# Design review: an antibody Fv against phosphoribosyl-AMP cyclohydrolase

The target was phosphoribosyl-AMP cyclohydrolase from Methanococcoides burtonii, an enzyme of histidine biosynthesis.

Target sequence: MIDLDTLKFDGNGLIGAIAQDNRTGEVLMFAFMNREALEKTIETGIAHYWSRSRQKLWKKGESSGHMQKVHELLIDCDMDAIILKISQEGGACHTGYRSCFYRNIEGDVVGEKVFDPADVY

The site comprised the target's N-terminus, a helix rich in charged residues and a neighbouring strand, together with nearby loops.

Starting Fv: VH: EVQLVESGGGLVQPGGSLRLSCAASGFKFKDFLMNWVRQAPGKGLEWVGQIRIKSSSYTTHYAESVKGRFTISRDDSKNSLYLQMNSLKTEDTAVYYCARFLRIGPGEDYWGQGTTVTVSS VL: DIVMTQTPLSLSVTPGQPASISCKSSQSLLDRFGTIDLNWVLQKPGQSPQRLIYELSNRDSGVPDRFSGSGSGTDFTLKISRVEAEDVGVYYCMQSRTLYTFGQGTKLEIK

Modelled complex:
Amino acid sequence: MIDLDTLKFDGNGLIGAIAQDNRTGEVLMFAFMNREALEKTIETGIAHYWSRSRQKLWKKGESSGHMQKVHELLIDCDMDAIILKISQEGGACHTGYRSCFYRNIEGDVVGEKVFDPADVY
Amino acid sequence: EVQLVESGGGLVQPGGSLRLSCAASGFKFKDFLMNWVRQAPGKGLEWVGQIRIKSSSYTTHYAESVKGRFTISRDDSKNSLYLQMNSLKTEDTAVYYCARFLRIGPGEDYWGQGTTVTVSS
Amino acid sequence: DIVMTQTPLSLSVTPGQPASISCKSSQSLLDRFGTIDLNWVLQKPGQSPQRLIYELSNRDSGVPDRFSGSGSGTDFTLKISRVEAEDVGVYYCMQSRTLYTFGQGTKLEIK
């Protein structure tokens, strides 16, 4: 296990994190982690992120039940980004999609919708 | 290199008390939950308890066989894990290991060399 | 309170031959994410225990590919395709679904 103090958190104490489906390789979401979020993720095996807008720790899926079990953490060569290899129930996106990357640059929806937000939120 | 070194074992009478220590090095001790596991002479492994990290309020959990008699604590500034054993019984005779179990793979679990506790008249 | 039951408790194997160790849990180790929280641990003579397999079938770093784990939510098997002298020791299954519980251990010997 690498020393977490070697990670390059940005000027706000944050590091970018990609959640990737451990089985399929699909990129599901991008979010930020601070030191505490990373510590809790390692301890519990459940993904925790830092909400920049709310300035607080959030346990992914605590409200929706769409939590993410982390199987592996990968660190980029510059020590400034993280991949979480995860298993999750339902979708990563609050909009009902499996992946938050459900729209292409042309604006077309190309992602899979896996739940109705009205049923969860 | 990761090392866990237990100490404080010895001979004690039933009803007595003993405090075990585990010195950690080679990793950021404060970032990991820690476990105690014991092995009675000629017997198998038995999980004793765990202590969580600071961001999880150092919460502890215990095996039923030791609950109420044993207390796990840690001092992150000294990279040290402790096991306070009170009201000792002859069945508490064992080699006691401290261990770092990871919930995220493919990281490694680490075990100390063990310290021997003998509870007898 | 998940009880882990291993069979056999002792195994004597000719070098080069396969070995198989069974483990049963009193409750399903299948979690809501489709992961089975079953581990295998080896304690070689005179050494501290060390993990071989995690999450049912994943080998830890440095574990030879002759070791394999398989099973269902309650029935698990560790197989060694070709036993070597260095494989001698006591093998434990360990559940990590709810805290931790070990099986009784299976002592592997070379005959």

Binder residues carry the prefix H: or L: for the heavy or light chain, and target residues carry none. Numbering is sequential along each chain and follows no antibody scheme. All structures and binding effects were computed, and none was measured.

In the starting model, CDR-H1 lay against the N-terminus and the helix, while CDR-H2 gathered around E43 near the helix end. CDR-H3 reached the strand at V70 to L73, and the light chain surrounded K69 and H71. Each round applied one or more swaps to the running best.

## The heavy chain along the helix and strand

Round 1 tested H:D31I. The predicted outcome was a loss of affinity. The aspartate had rested against L4 and formed a salt bridge with R35, despite the like charge of E39 nearby. With isoleucine, the binder could not be placed reliably. Losing the partner for R35 may have cost more than was saved by removing the repulsion.

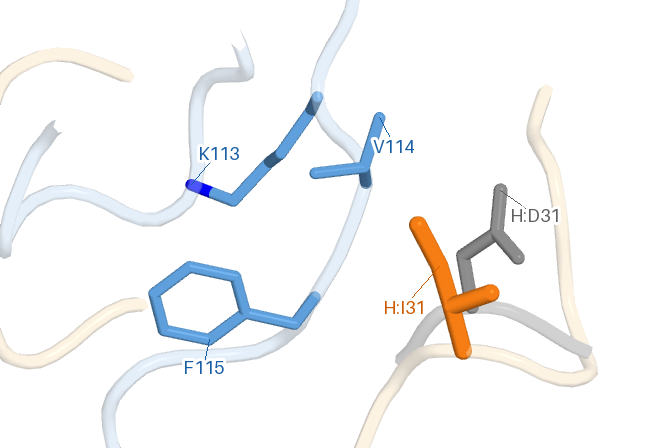
H:D31I with the old binder laid onto the new pose, showing the old side chain in gray, the new one in orange and target residues K113, V114 and F115 in blue. These views use one predicted model apiece and draw its polar contacts as dashes; only those that persist from model to model count as bonds in the text.

Once H:I53K + H:R103Y were introduced in round 2, the Fv became a weaker binder in the prediction. H:I53 had lain against E39 and E43, with a backbone hydrogen bond to E43, and H:R103 had touched T44. A lysine near two glutamates looked plausible on charge alone, but the variant gave no dependable pose, and neither swap could be blamed separately.

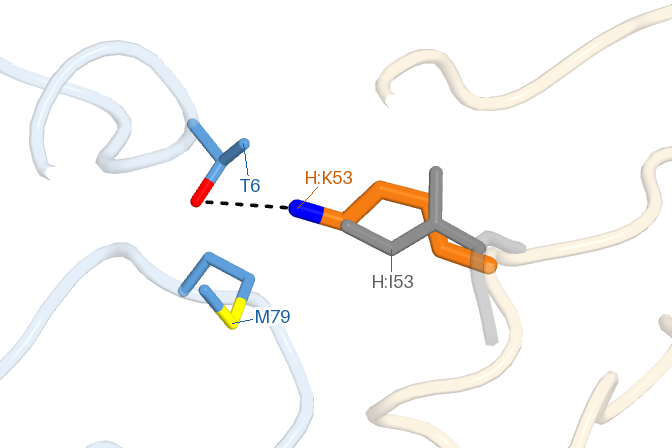
H:I53K with the old binder laid onto the new pose, near target residues T6 and M79.

The short version for H:P106A, in round 3, was likely better binding. Proline had packed against E72. Alanine kept that contact and made a main-chain hydrogen bond with H71, replacing the one from H:G105. Unlike proline, alanine has a backbone NH and no constraining ring, which probably let the loop meet the strand more comfortably. H:D31 also gained contact with E39, and H:R103 with E43. This design became the running best.

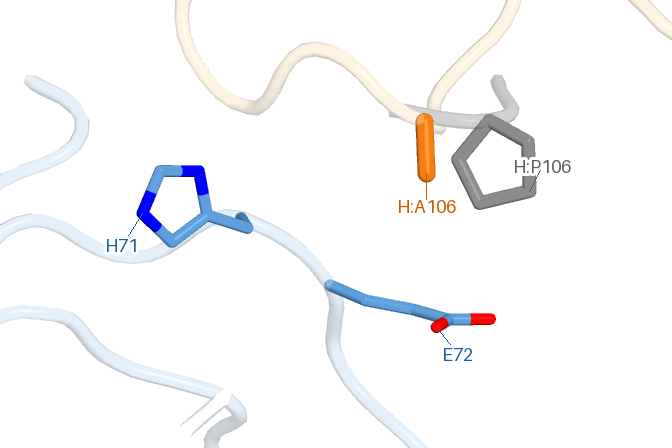
H:P106A beside target residues H71 and E72.

Round 4 flagged H:R103P as possibly neutral for predicted affinity. Proline covered E43 and T44 just as arginine had. The arginine had made no salt bridge there, so its charge was apparently dispensable. Elsewhere, H:S56 gained a hydrogen bond to K40, while the positive H:R52 came close to that same lysine. The running best stood.

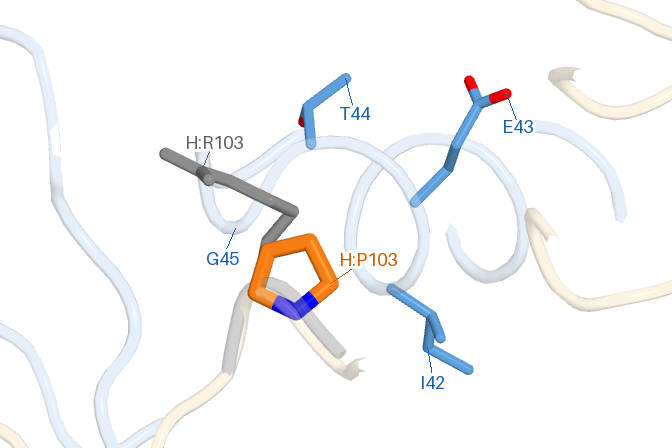
H:R103P beside target residues I42, E43, T44 and G45.

For the H:L33K + H:S55A + H:E108K variant of round 5, the modelled interface bound about as well as before. H:K33 kept the leucine's contact with E43 and added a hydrogen bond to its backbone. H:A55 retained the backbone hydrogen bond to K40 and leaned on that residue, whereas serine had leaned on E36. Neither H:E108 nor H:K108 engaged the target consistently. The effects may have been small or may have cancelled, and the set was dropped.

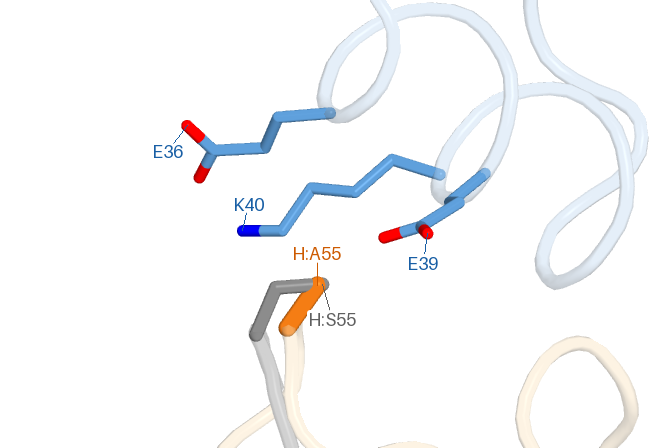
H:S55A beside target residues E36, E39 and K40.

## Around K69 and the end of the helix

Round 6 tested H:R103P + L:D37N. The predicted outcome was a slight gain of affinity. H:P103 stayed against T44 but lost the arginine's contact with E43, and L:N37 replaced a salt bridge to K69 with a hydrogen bond. Since H:R103P alone had been neutral on this background, the gain probably came from L:D37N or from the pairing. K69 already had an acidic partner in L:D31, so a neutral amide may have served it with less crowding of negative charge. Both swaps were carried forward.

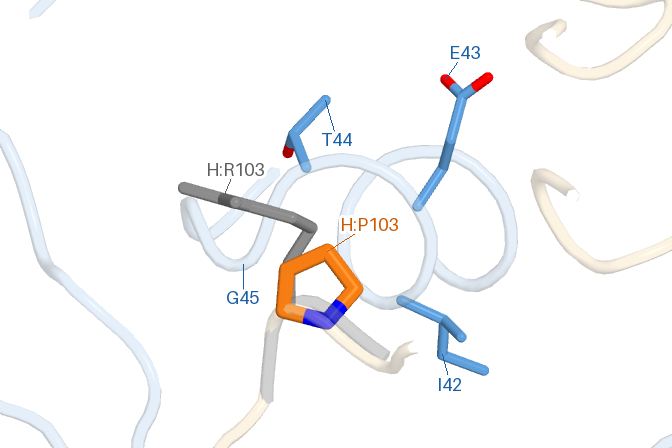
H:R103P with the target's I42 to G45 segment.

With H:F32N + H:A106D + L:T35D introduced in round 7, the Fv was predicted to bind more weakly. H:F32 had packed against M1 and I42, whereas asparagine only grazed M1. H:D106 lost both the main-chain bond to H71 and the contact with E72, and nearby H:I104 came away from H71 and L73. L:D35 traded threonine's packing for salt bridges to R23 and K69 and a hydrogen bond to H71. The new polar contacts apparently could not repay the losses, though no single swap was isolated.

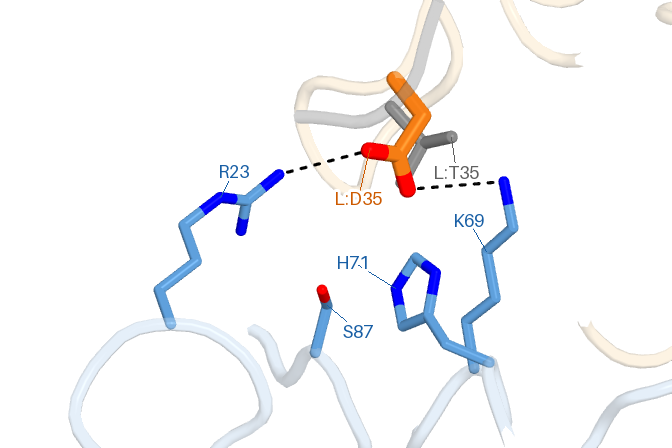
L:T35D among target residues R23, K69, H71 and S87.

In brief, round 8's H:K30R + H:L33P + L:N37D meant likely worse binding. H:R30 sat near the like charge of R35, as lysine had. H:P33 still touched E43, and L:D37 restored the salt bridge to K69. However, H:R52 lost its salt bridge to E43, and H:K28 no longer packed against D3. Proline may have distorted CDR-H1, or the return to aspartate may have undone the earlier gain. The set was not kept.

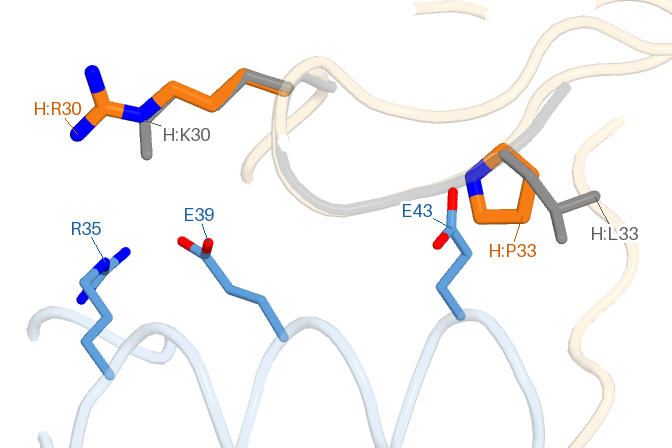
H:K30R and H:L33P beside target residues R35, E39 and E43.

## The flanks of CDR-H3 and the target's N-terminus

Round 9 flagged H:L102M as possibly making no difference to computed affinity. Leucine had rested on M1, while the more flexible methionine only brushed M1 and I42. Some packing appeared at E39 and K40, and L:R32 lost its salt bridge to E89. With no net benefit, leucine stayed.

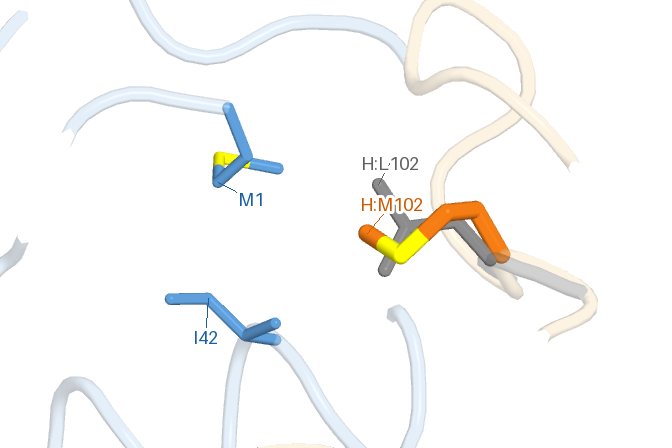
H:L102M near target residues M1 and I42.

For the H:K30R + H:S55A + H:G107I variant of round 10, the interface was predicted to bind slightly better. H:R30 remained near R35, and H:A55 added packing against K40 to the existing backbone hydrogen bond. H:I107 reached M1, where glycine had made no lasting contact. H:P103 and H:I104 settled against G45, although H:I104 left I42. Extra nonpolar contact was a plausible cause, but the credit could not be divided. All three swaps entered the running best.

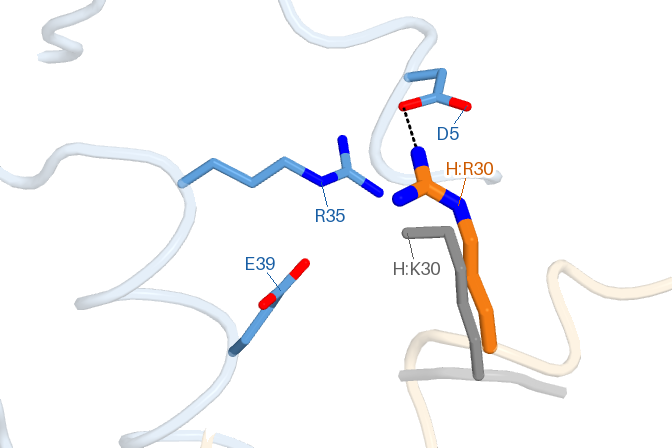
H:K30R beside target residues D5, R35 and E39.

Round 11 tested H:F101L. The predicted outcome was a gain of affinity. Neither side chain held a steady contact with the target, and nothing was gained or lost elsewhere, so the contacts did not explain the result. The smaller residue may have helped CDR-H3 settle within the Fv. The swap was carried forward.

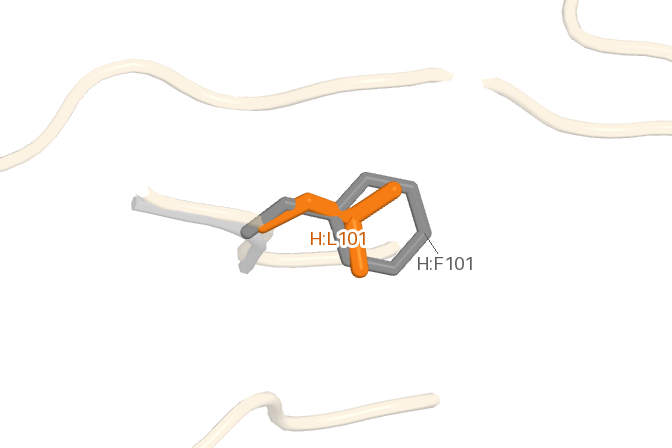
H:F101L, with no target residue close enough to be drawn.

## The helix face from R35 to E43

Once H:L33K + H:S57G + L:L99G were introduced in round 12, the Fv became a far weaker binder in the model. H:K33 still lay against E43, and the other two positions had no regular target contact before or after. The losses appeared nearby: the salt bridge from H:D31 to R35, the packing of H:F32 against I42 and the backbone hydrogen bond from H:I53 to E43. New links to D3, G65 and H71 evidently did not compensate.

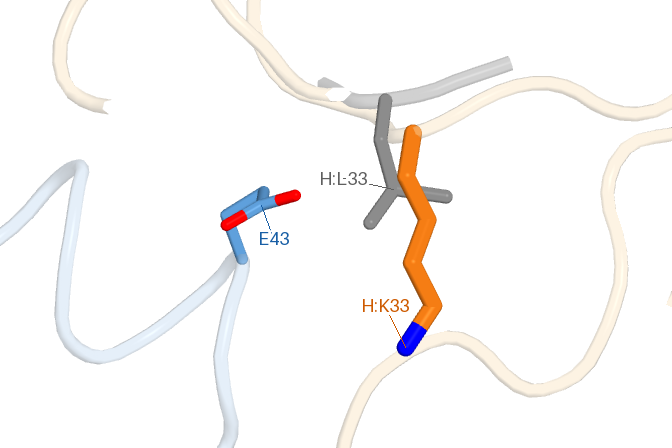
H:L33K beside target residue E43.

The short version for H:L33K alone, in round 13, was likely much worse binding. Leucine had packed against E43, and with lysine no trustworthy pose emerged. This swap was therefore enough for a large loss on this background. A plausible reading was that the position needed nonpolar packing, and that another positive charge near H:R52 fitted poorly. The neutral result of round 5 suggested that the cost depended on the surrounding sequence.

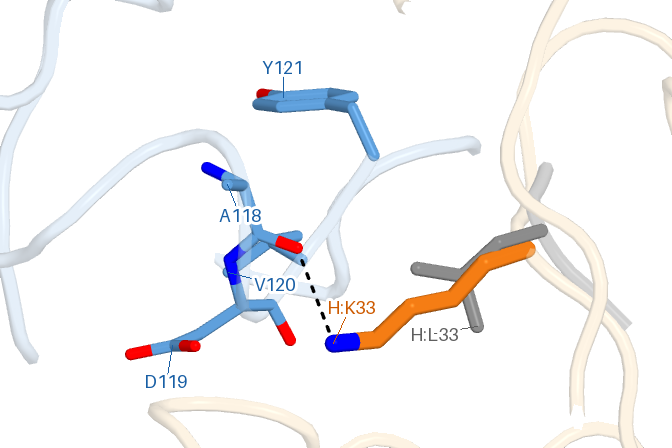
H:L33K with the old binder laid onto the new pose, near target residues A118, D119, V120 and Y121.

Round 14 flagged H:D31Y + H:L33K for a possible loss of predicted affinity. Tyrosine gave up the salt bridge to R35 but spread across L4, R35 and E39, with hydrogen bonds to D5 and R35. H:K33 touched E43 and bonded to its backbone. Over at the strand, H71 lost its main-chain bond with H:A106 and its contact with L:T35. Tyrosine may have softened the lysine's penalty, but the running best stood.

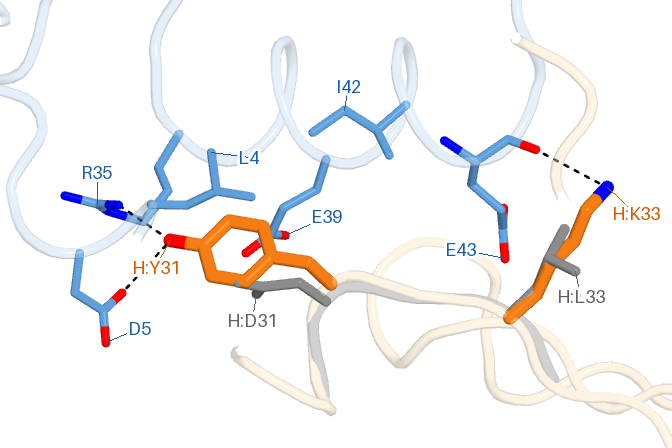
H:D31Y and H:L33K among target residues L4, D5, R35, E39, I42 and E43.

For the H:L102M variant of round 15, computed binding was essentially unchanged. On this background, leucine and methionine each only skimmed I42. Contacts were gained at D3 and Q68, while some packing was lost at L4, I42 and G45. As in round 9, the position seemed too peripheral to distinguish these similar side chains, and leucine was retained.

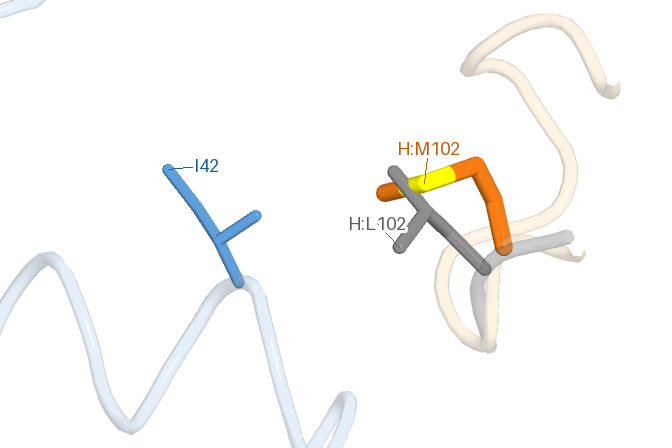
H:L102M near target residue I42.

Round 16 tested H:L33K + L:S96N. The predicted outcome was a large loss of affinity. H:L33 had rested on E43, while L:S96 in CDR-L3 had made no persistent target contact. The variant's placement was too uncertain for new contacts to be read. The result resembled that of H:L33K alone, with no sign of rescue by the light-chain swap.

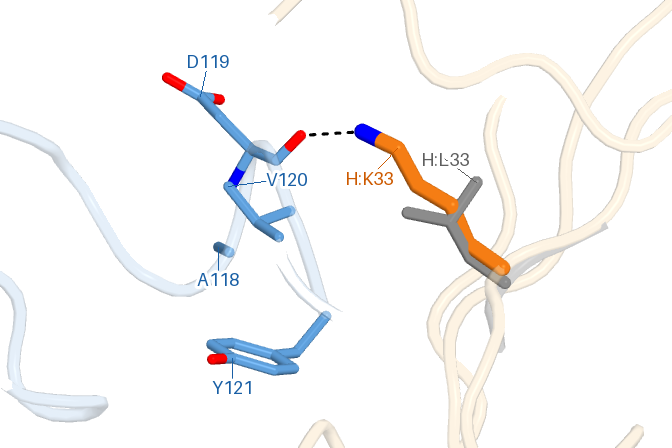
H:L33K with the old binder overlaid on the new pose, showing target residues A118 to Y121.

With H:I53N introduced in round 17, the Fv was expected to bind neither more tightly nor more weakly. Asparagine kept the packing and backbone hydrogen bond at E43 and added another hydrogen bond to it, but lost isoleucine's contact with E39. Elsewhere, polar links to M1, D3 and E43 appeared as some packing at K40, E43 and G45 fell away. The trade seemed roughly even, and isoleucine stayed.

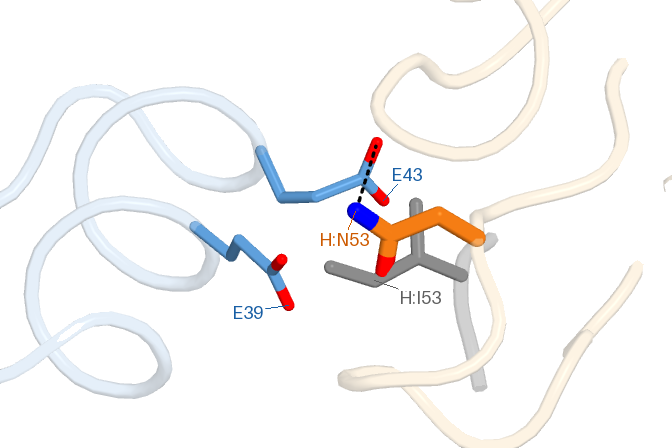
H:I53N beside target residues E39 and E43.

## CDR-L1 against the strands and adjoining loops

In brief, round 18's L:R32L meant likely worse binding. Arginine had lain along E89, formed a salt bridge with it and donated a hydrogen bond to the backbone of G65. Leucine could make neither polar interaction and scarcely reached E89. Those losses probably outweighed the new packing of H:F32 against I2 and L:F33 against Q68, and the arginine was kept.

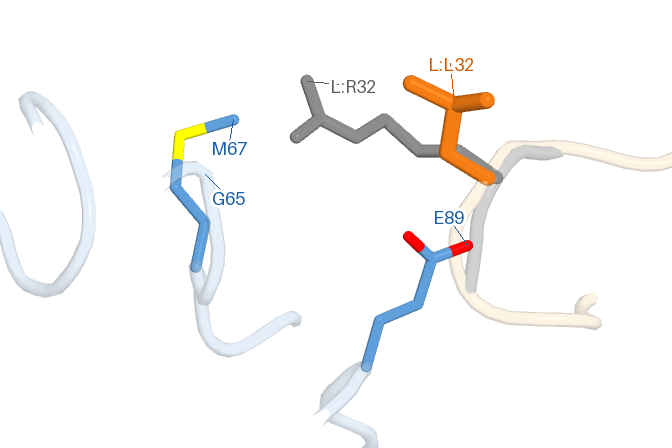
L:R32L beside target residues G65, M67 and E89.

Round 19 flagged L:T35H for a possible large loss of predicted affinity. Threonine had fitted against both K69 and H71, whereas the histidine variant could not be placed with confidence. The ring may have been too bulky for that space, although there was no reliable structure to confirm it.

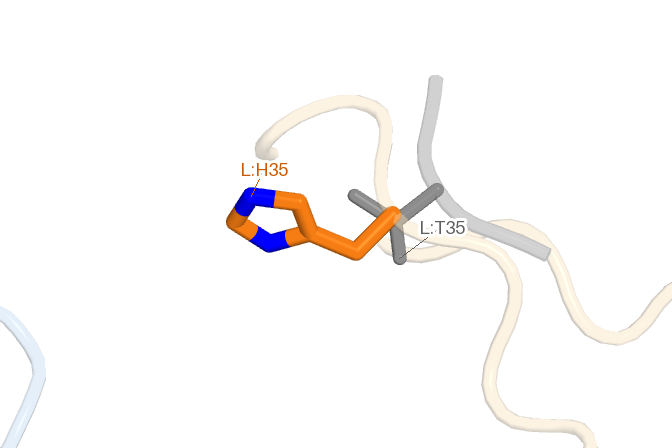
L:T35H with the old binder laid onto the new pose and no target residue close enough to be drawn.

## The whole interface

The overall best was the design from round 11, carrying H:K30R + H:S55A + H:F101L + H:R103P + H:P106A + H:G107I + L:D37N. It was predicted to bind far better than the starting Fv, with moderate confidence in the modelled interface.

Final Fv: VH: EVQLVESGGGLVQPGGSLRLSCAASGFKFRDFLMNWVRQAPGKGLEWVGQIRIKASSYTTHYAESVKGRFTISRDDSKNSLYLQMNSLKTEDTAVYYCARLLPIGAIEDYWGQGTTVTVSS VL: DIVMTQTPLSLSVTPGQPASISCKSSQSLLDRFGTINLNWVLQKPGQSPQRLIYELSNRDSGVPDRFSGSGSGTDFTLKISRVEAEDVGVYYCMQSRTLYTFGQGTKLEIK

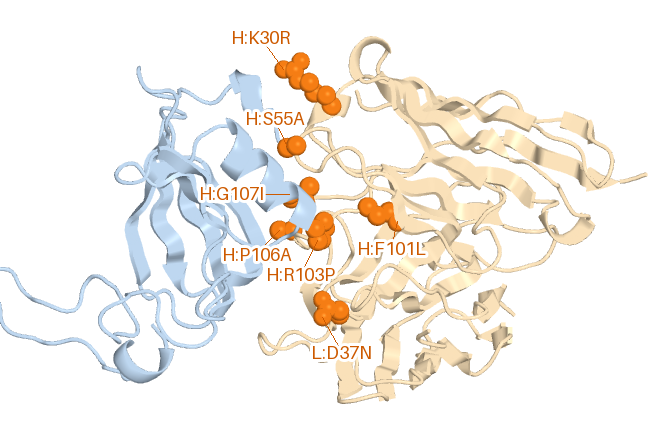
The whole final complex, with the target in pale blue, the binder in pale orange and the side chains that differ from the start as orange spheres.

Along the strand, the predictions favored a small, uncharged residue able to form a main-chain bond with H71. H:A106 outperformed proline, and aspartate lost that bond in a losing combination. Nearby, H:I104 supplied nonpolar packing against G45, V70, H71 and L73. Leucine was preferred to phenylalanine at H:101 without any direct target contact, while H:102 accepted leucine or methionine and H:103 accepted arginine or proline.

Along the helix, they favored an acidic H:D31 facing R35 and a nonpolar H:L33 against E43, with the aromatic H:F32 on I42. H:R52, H:I53 and H:S56 completed the surroundings of E43, and asparagine was tolerated at H:53. At the edges, H:A55 met K40, and H:K28 and H:R30 paired with D5, though their separate worth was untested.

On the light chain, they favored a positive L:R32 for E89 and the G65 backbone, and a compact L:T35 against K69 and H71. K69 was held by the acidic L:D31 and the neutral L:N37, while L:F33 spread over the patch around I46 and M67. The clearest swaps to avoid were H:L33K and L:T35H, followed by nonpolar replacements of H:D31 or L:R32. Added salt bridges or hydrogen bonds brought no predicted gain over the running best when the main-chain link to H71 was lost in exchange.